Biochemist: The target is the ribonucleotide reduction protein NrdI from the Bacillus cereus group.

Target sequence: MEKIDLLYDSMTGNVKRFANKFTEFSFNTKPIKSISKIENEFILLTYTTGIAQIPPTTKEFLETHKSLLPEMCLGVVSSGNRNWGDNFAASGDKIEAEYHIRLLHKIEMAGSKKDVDIITQKVNIICSNNPFHKFNEPSTNMFPRKIDTILS

Starting binder: MSKELRRARKLIRRRYSDPEEQLEYISYIMDALFRAEEGPEEDDDEDKEQTELASAVLSADDDDEIDAAAEALLEFFEKKLAQ

Here is the predicted structure of the unmutated complex.
Amino acid sequence: MEKIDLLYDSMTGNVKRFANKFTEFSFNTKPIKSISKIENEFILLTYTTGIAQIPPTTKEFLETHKSLLPEMCLGVVSSGNRNWGDNFAASGDKIEAEYHIRLLHKIEMAGSKKDVDIITQKVNIICSNNPFHKFNEPSTNMFPRKIDTILS
Amino acid sequence: MSKELRRARKLIRRRYSDPEEQLEYISYIMDALFRAEEGPEEDDDEDKEQTELASAVLSADDDDEIDAAAEALLEFFEKKLAQ
Repeated sequence: MEKIDLLYDSMTGNVKRFANKFTEFSFNTKPIKSISKIENEFILLTYTTGIAQIPPTTKEFLETHKSLLPEMCLGVVSSGNRNWGDNFAASGDKIEAEYHIRLLHKIEMAGSKKDVDIITQKVNIICSNNPFHKFNEPSTNMFPRKIDTILS
Repeated sequence: MSKELRRARKLIRRRYSDPEEQLEYISYIMDALFRAEEGPEEDDDEDKEQTELASAVLSADDDDEIDAAAEALLEFFEKKLAQ
């Protein structure tokens, strides 16, 4: 798998701490404020602000790069606090509805290693189903193809 | 923590006139107070500062101390947003 960016937005440190749990070589972690040009496929890691709202900084990023999202954004992960009940991590639902970006996973606060494993598995499935993603990348020497049509 | 949150909400309502902005800062304060119980990330000076400020809210002995600590934490987030 070629390098995929983990782009994160973090006000209170939860999402930054979660992003730092991804220690695999194939992920390159950067804050969205450092991004002026999208050069690699990426996952967006963000939080939920106020009541079920997309952070203004995340929204600005998505609007700035809107035309590239279908091609370059593999999905979004949203963080929340379960004390918000039905609004738990709902920024991810709003991003999916407004920008047509796949919501990969919701995490509570800074998440866990189980959350990392789930997200990594989903990304591997997405990349395996995209033949153009593998052009000119001999490092994709996969064993017999396994099609997993279940995405949870 | 409920007294600290009630006082922080009161300060936020006085400090910001926009209801949406008020809710954003309430969510930042809540997250910071919950995160302070986990301790800061080592090598992250900003996280250490946030944790220190949030811990000051949680350890305050009276309403004036709560208010002063909460205001400092609000200023931390205001500065961060201005960057």

Structural biologist: All the structures and binding effects we discuss are computed predictions, not laboratory measurements.

Biochemist: What do Leu23→Asp in the binder's helix 2 and Gln50→Asp in helix 3 do?

Structural biologist: The variant is predicted to bind far worse than the start. Asp23 still lies against target Ile51 and adds Gly50, but Asp50 loses glutamine's hydrogen bond to the target's Thr12 backbone. Carboxylates may be costly beside these uncharged residues, though neither mutation can be blamed alone.

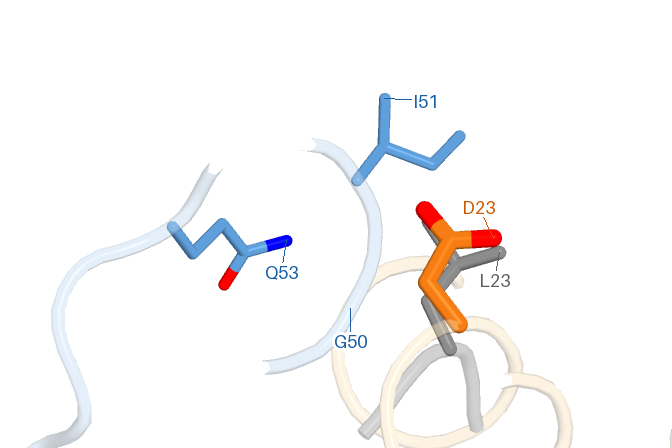
Leu23→Asp near target Gly50, Ile51 and Gln53, with the old side chain gray, the new one orange and target residues blue. Throughout, dashed lines are the polar contacts of just the one model drawn; the text follows the consensus of the predictions, so the two can differ.

Biochemist: What about Phe34→Tyr and Arg35→Tyr in helix 2, with Lys80→Asn in helix 4?

Structural biologist: Predicted binding is worse. Tyr34 meets target Met109, but Tyr35 trades hydrogen bonds to target Thr12 and Asn14 for contact with Arg17. Asn80, perhaps too short, gives up lysine's packing and backbone hydrogen bond with target Met11.

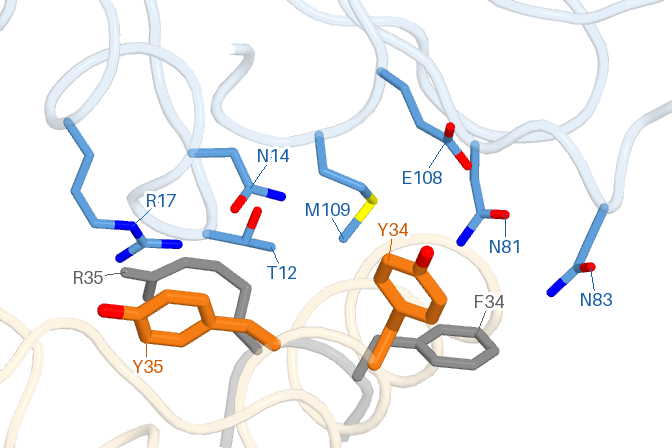
Arg35→Tyr and Phe34→Tyr with target Thr12, Asn14, Arg17 and Met109.

Biochemist: And Glu20→Ile in helix 2 with Asp47→Ser in helix 3?

Structural biologist: This pair is predicted to bind worse. The original residues only graze target Gln53 and Thr12, respectively, and their replacements make no lasting contact, so the contacts explain little.

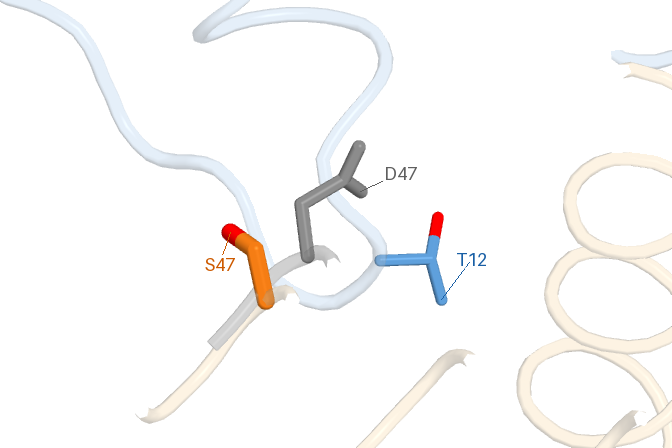
Asp47→Ser with target Thr12.

Biochemist: How do Tyr28→Phe and Phe34→Gln in helix 2 fare alongside Gln50→Arg?

Structural biologist: Worse than the start, the prediction says. Phe28 keeps target Met11 but loses Thr12 and lacks the hydroxyl that bonds to Thr49. Gln34 gains a hydrogen bond to target Asn81 and Arg50 preserves glutamine's contacts, yet binder Arg35 loses its bonds to target Thr12 and Asn14. The cost could lie in several places.

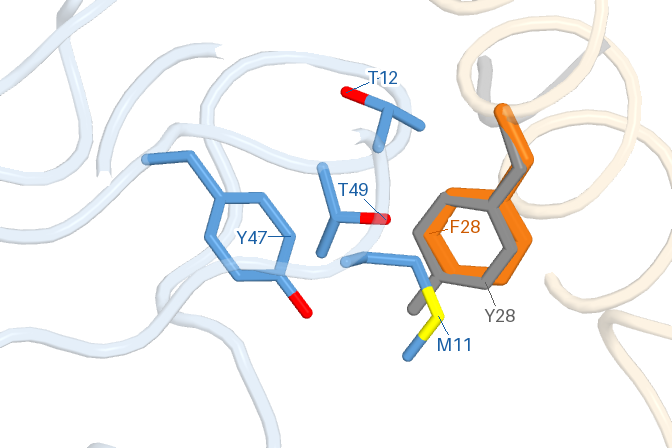
Tyr28→Phe among target Met11, Thr12, Tyr47 and Thr49.

Biochemist: What happens with Tyr28→Gln and Glu38→His, both in helix 2?

Structural biologist: The variant is predicted to bind worse, and in a different orientation. Gln28 keeps none of tyrosine's contacts, while His38 lies against target Lys114 instead of forming a salt bridge with Arg17. Removing both a ring and a charge pair may unseat the helix.

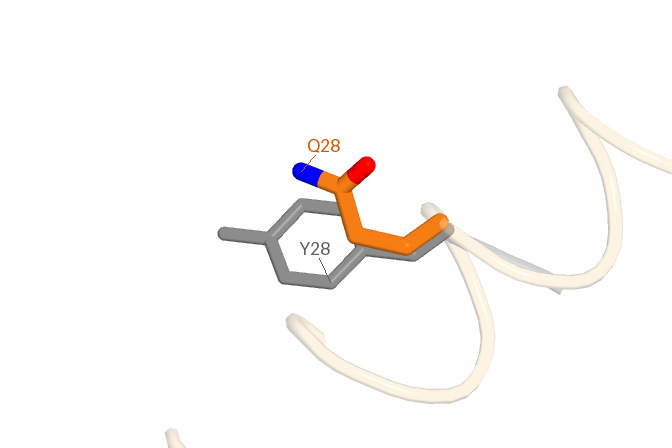
Tyr28→Gln, with the old binder superimposed on the new pose.

Biochemist: And Ser27→Asn in helix 2 with Phe77→Met in helix 4?

Structural biologist: Binding is predicted to be far worse, with no reliable placement of the binder. In the starting design, Ser27 bonds to the target's Gly50 backbone and Phe77 covers target Met11 and Thr12. Asparagine may crowd that backbone, or methionine may poorly replace the flat ring.

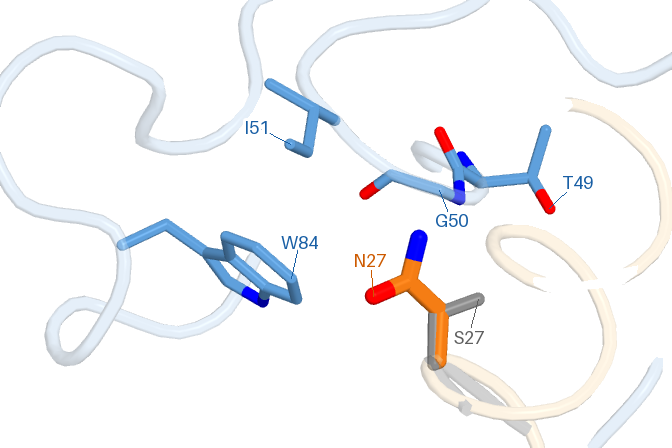
Ser27→Asn overlaid on the earlier pose, with target Thr49, Gly50, Ile51 and Trp84.

Biochemist: What of Tyr28→Leu and Arg35→Asp, plus Glu41→Tyr in the loop after helix 2?

Structural biologist: That variant is predicted to bind worse. Asp35 replaces a like-charge encounter with target Arg17 by a salt bridge, but binder positions 38 and 41 lose their own bridges to it. Leu28 retains only target Met11. These losses apparently outweigh the gain.

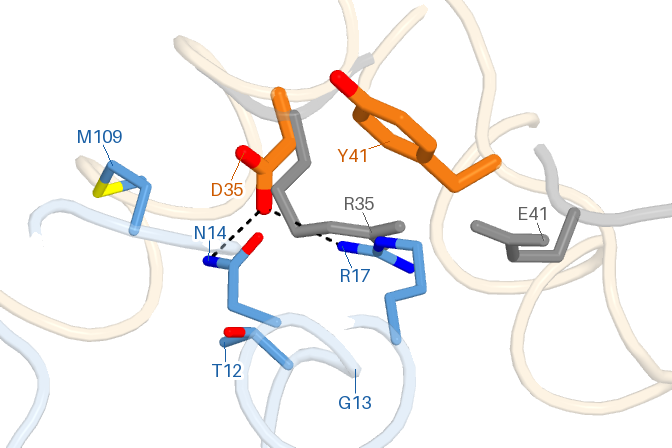
Arg35→Asp and Glu41→Tyr near target Thr12, Asn14 and Arg17.

Biochemist: How about Tyr28→Trp with Phe34→Tyr?

Structural biologist: Modelled binding is worse. Trp28 reproduces tyrosine's contacts, Tyr34 bonds to target Asn83, and a salt bridge to target Arg17 passes from binder Glu38 to Asp43. Nothing there clearly accounts for the decline.

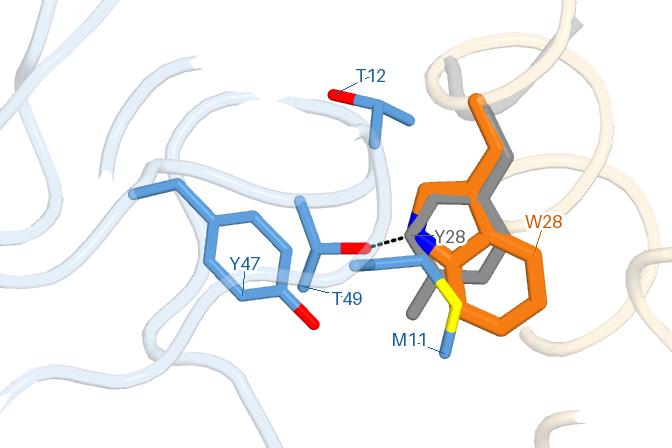
Tyr28→Trp among target Met11, Thr12, Tyr47 and Thr49.

Biochemist: What do Leu23→Ala and Arg35→Asn do?

Structural biologist: The variant is predicted to bind better and becomes the current lead. Ala23 fits against target Gly50 and Ile51. Asn35 loses the bond to target Thr12 but keeps one to Asn14, and no longer puts a positive charge beside target Arg17, which binder Pro40 now touches. Reduced repulsion is a plausible reason, though alanine may contribute too.

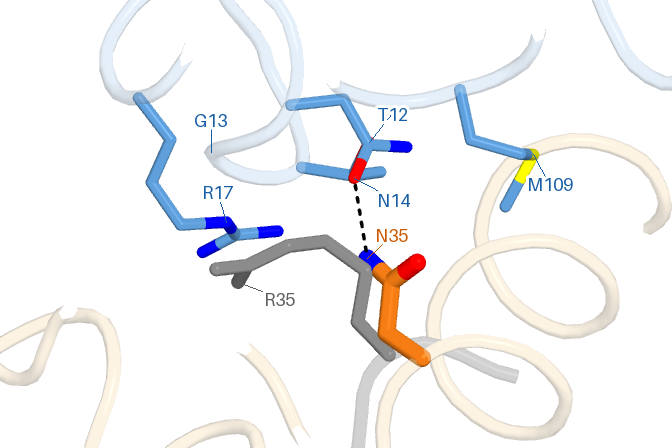
Arg35→Asn near target Thr12, Gly13, Asn14 and Arg17.

Biochemist: From that lead, what about Asn35→Val and Lys80→Ile?

Structural biologist: They are predicted to make binding worse. Val35 cannot form the side-chain hydrogen bond to target Asn14, and Ile80 touches target Met11 without bonding to its backbone. Binder Asp31 also loses its bond to target Thr12. This stretch seems to need polar partners as well as packing.

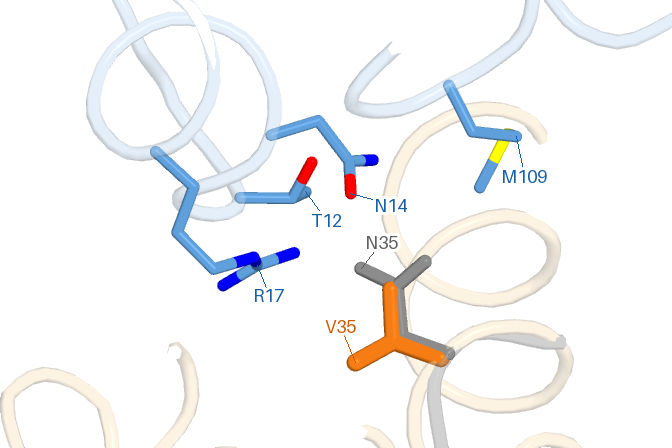
Asn35→Val with target Thr12, Asn14, Arg17 and Met109.

Biochemist: And Asp31→Tyr in helix 2, Glu41→Asn in the loop and Leu81→Met in helix 4?

Structural biologist: This is predicted to bind worse than the current lead. Tyr31 reaches target Asn81 and Trp84 but sacrifices the hydrogen bond to Thr12, while contacts at binder positions 41 and 81 hardly change. Binder Ala23 slips off target Ile51, and Pro40 off target Arg17, so the bulky ring may disturb the fit.

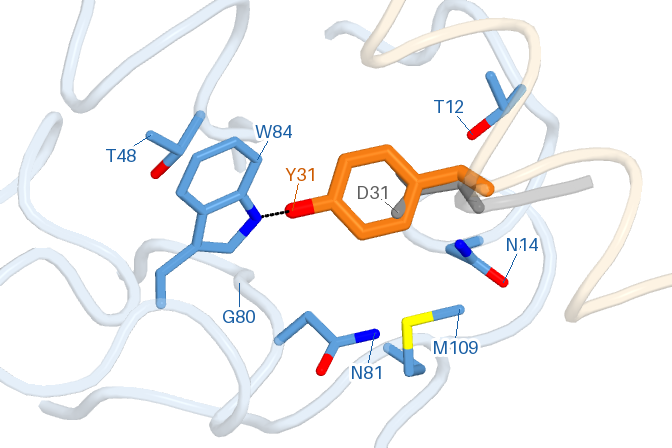
Asp31→Tyr among target Thr12, Asn81, Trp84 and Met109.

Biochemist: What follows from Asp31→Lys, Glu41→Leu and Gln50→Ser?

Structural biologist: Far worse predicted binding, without a trustworthy pose. Binder Asp31 and Gln50 both hydrogen-bond to target Thr12 in the current lead, whereas Glu41 only brushes target Arg17. Replacing both threonine partners, one with a charge reversal, may be too disruptive.

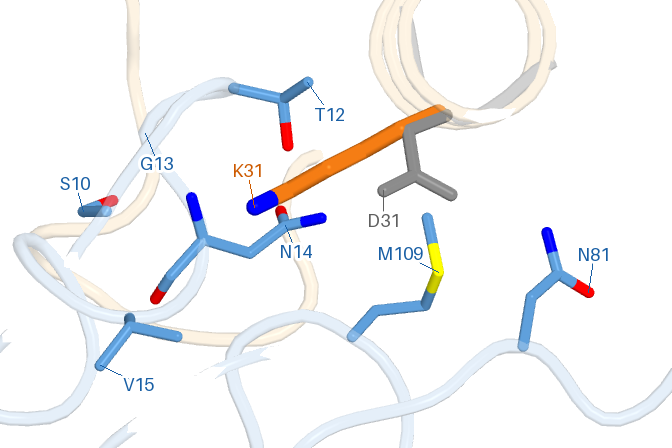
Asp31→Lys overlaid on the earlier pose, with target Thr12, Asn14, Asn81 and Met109.

Biochemist: How do Glu24→Met in helix 2 and Pro40→Val in the loop fare?

Structural biologist: The pair is predicted to bind better, and both mutations carry forward. Glutamate only skims the target, while Met24 settles against its Thr49 and Pro56, whose nonpolar surfaces probably suit methionine. Val40 keeps the contact with target Arg17. Binder Tyr28 switches its hydrogen bond from target Thr49 to Tyr47, and binder Ser27 picks up Thr49.

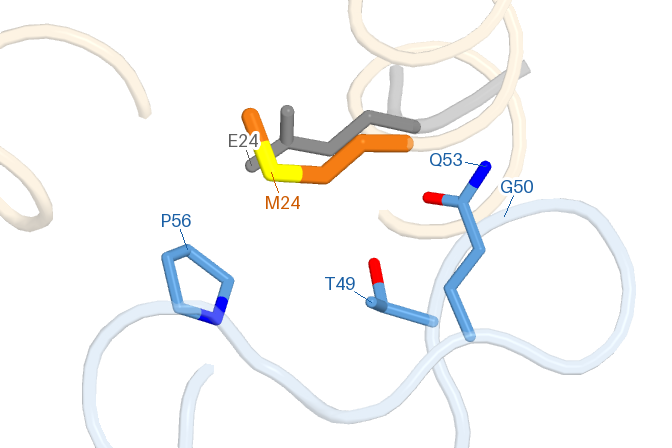
Glu24→Met near target Thr49, Gly50, Gln53 and Pro56.

Biochemist: What about Tyr28→Ile with Gln50→Ser?

Structural biologist: Predicted binding is about the same, so the current lead stays. Ile28 holds only target Met11, and Ser50 lets go of target Thr12. The contacts don't explain this tolerance, but neither the ring nor the glutamine appears essential in this background.

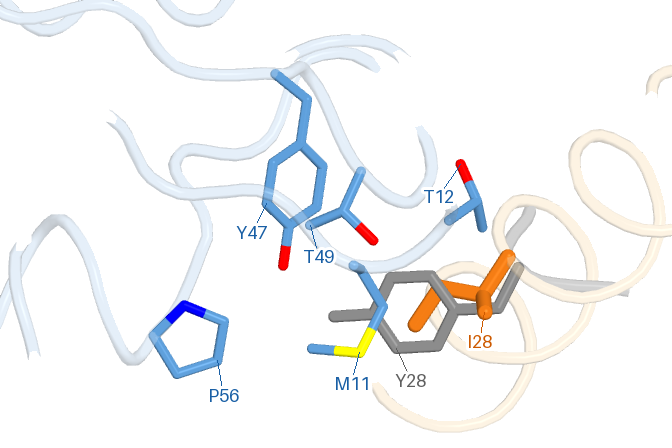
Tyr28→Ile among target Met11, Thr12, Tyr47 and Thr49.

Biochemist: And Glu20→Met with the loop mutation Glu42→Val?

Structural biologist: The prediction is essentially unchanged, and neither is kept. Met20 rests on target Gln53 as glutamate does. Val42 forfeits a salt bridge to target Arg17, suggesting that this particular charge pair adds little.

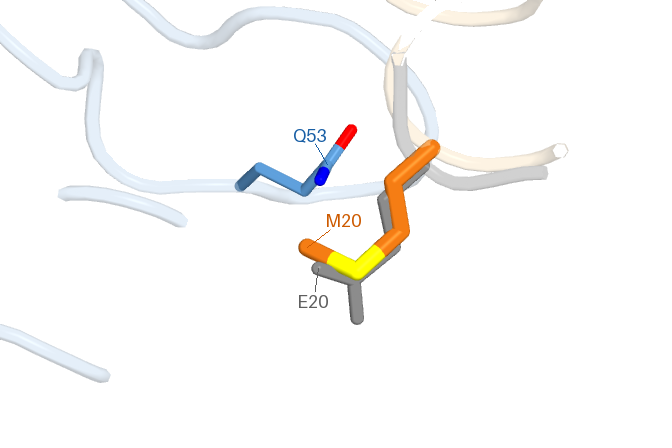
Glu20→Met beside target Gln53.

Biochemist: What do Tyr28→Phe and Ile29→Val in helix 2 do with Asp43→Glu in the loop?

Structural biologist: This variant is predicted to bind better and takes over as the current lead. Phe28 loses the hydrogen bond to target Tyr47 but still nestles against Met11, Thr12 and Tyr47. The longer Glu43 reaches target Arg17 and bonds to Asn20, where aspartate has no steady partner. Binder position 29 stays off the interface. Tyr28→Phe also appears in an earlier, poorer variant, so its companions or the background probably matter.

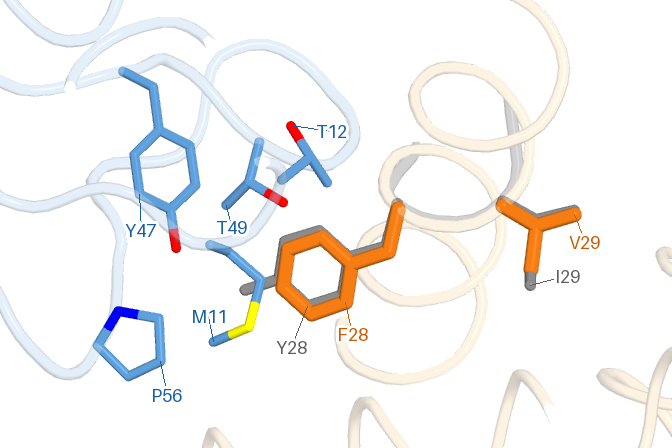
Tyr28→Phe and Ile29→Val with target Met11, Thr12, Tyr47 and Thr49.

Biochemist: How about Ala23→Val and Leu81→Ala?

Structural biologist: Binding is expected to be worse. Val23 touches target Gly50 just as alanine does, but Ala81 scarcely reaches target Met11. Losing leucine's hydrophobic cover is a likely cost, though valine's bulk could also count.

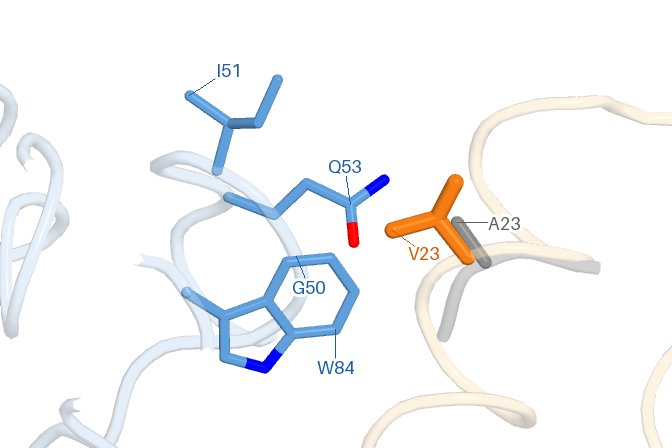
Ala23→Val near target Gly50, Ile51, Gln53 and Trp84.

Biochemist: And Ala8→Ser in helix 1, Phe34→Gln in helix 2 and Ser59→Ala in helix 3?

Structural biologist: The variant is predicted to bind about equally well and is not adopted. Binder positions 8 and 59 make no stable target contact. Gln34 exchanges packing on target Met109 for a hydrogen bond to Asn81, possibly an even trade.

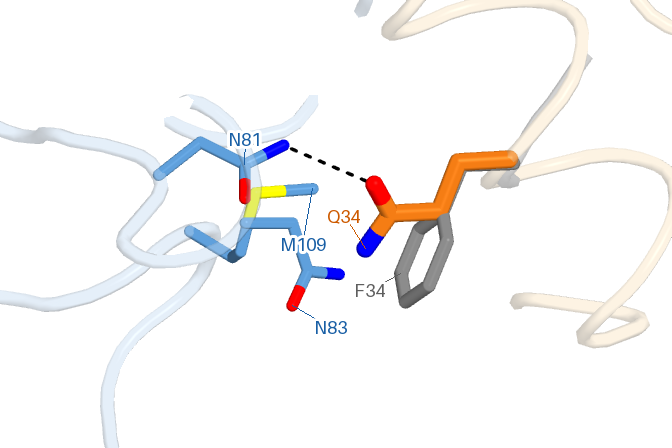
Phe34→Gln with target Asn81, Asn83 and Met109.

Biochemist: Which design is best overall?

Structural biologist: The one carrying Leu23→Ala, Glu24→Met, Tyr28→Phe, Ile29→Val, Arg35→Asn, Pro40→Val and Asp43→Glu. It is predicted to bind far better than the start, with a confidently modelled interface.

Final binder: MSKELRRARKLIRRRYSDPEEQAMYISFVMDALFNAEEGVEEEDDEDKEQTELASAVLSADDDDEIDAAAEALLEFFEKKLAQ

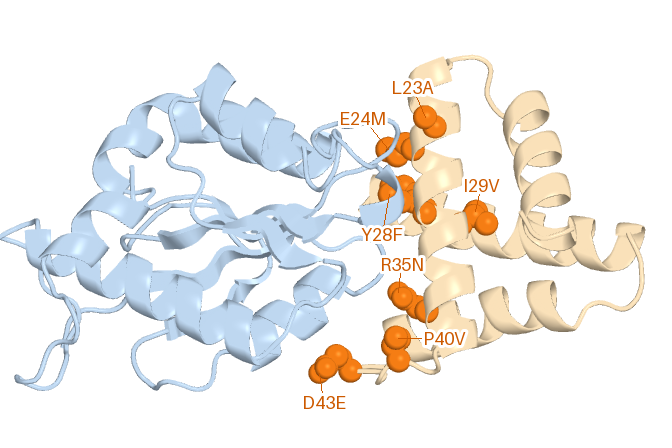
The whole final complex, with the target pale blue, the binder pale orange and side chains that differ from the start as orange spheres.

Biochemist: So what does this target want from a binder?

Structural biologist: The mutations come in groups, so individual preferences are inferences. The predictions favor hydrophobic cover for target Met11 from binder Phe28, Phe77 and Leu81, surrounded by hydrogen bonds: Lys80 to the target's Met11 backbone, Asp31 and the more dispensable Gln50 to target Thr12, and a neutral Asn35 to target Asn14.

Beside target Gly50 they favor small side chains, Ala23 and Ser27, with nonpolar Met24 against target Thr49 and Pro56. The target's Lys16 and Arg17 are met by the binder's acidic Glu43, Asp44 and Asp47, with Val40 adding packing.

The predictions disfavor combinations that put aspartate at binder positions 23 and 50, place tyrosine or lysine at 31, remove the hydrogen bonds at 35 and 80, replace Ser27 and Phe77 together, or trim Leu81 to alanine.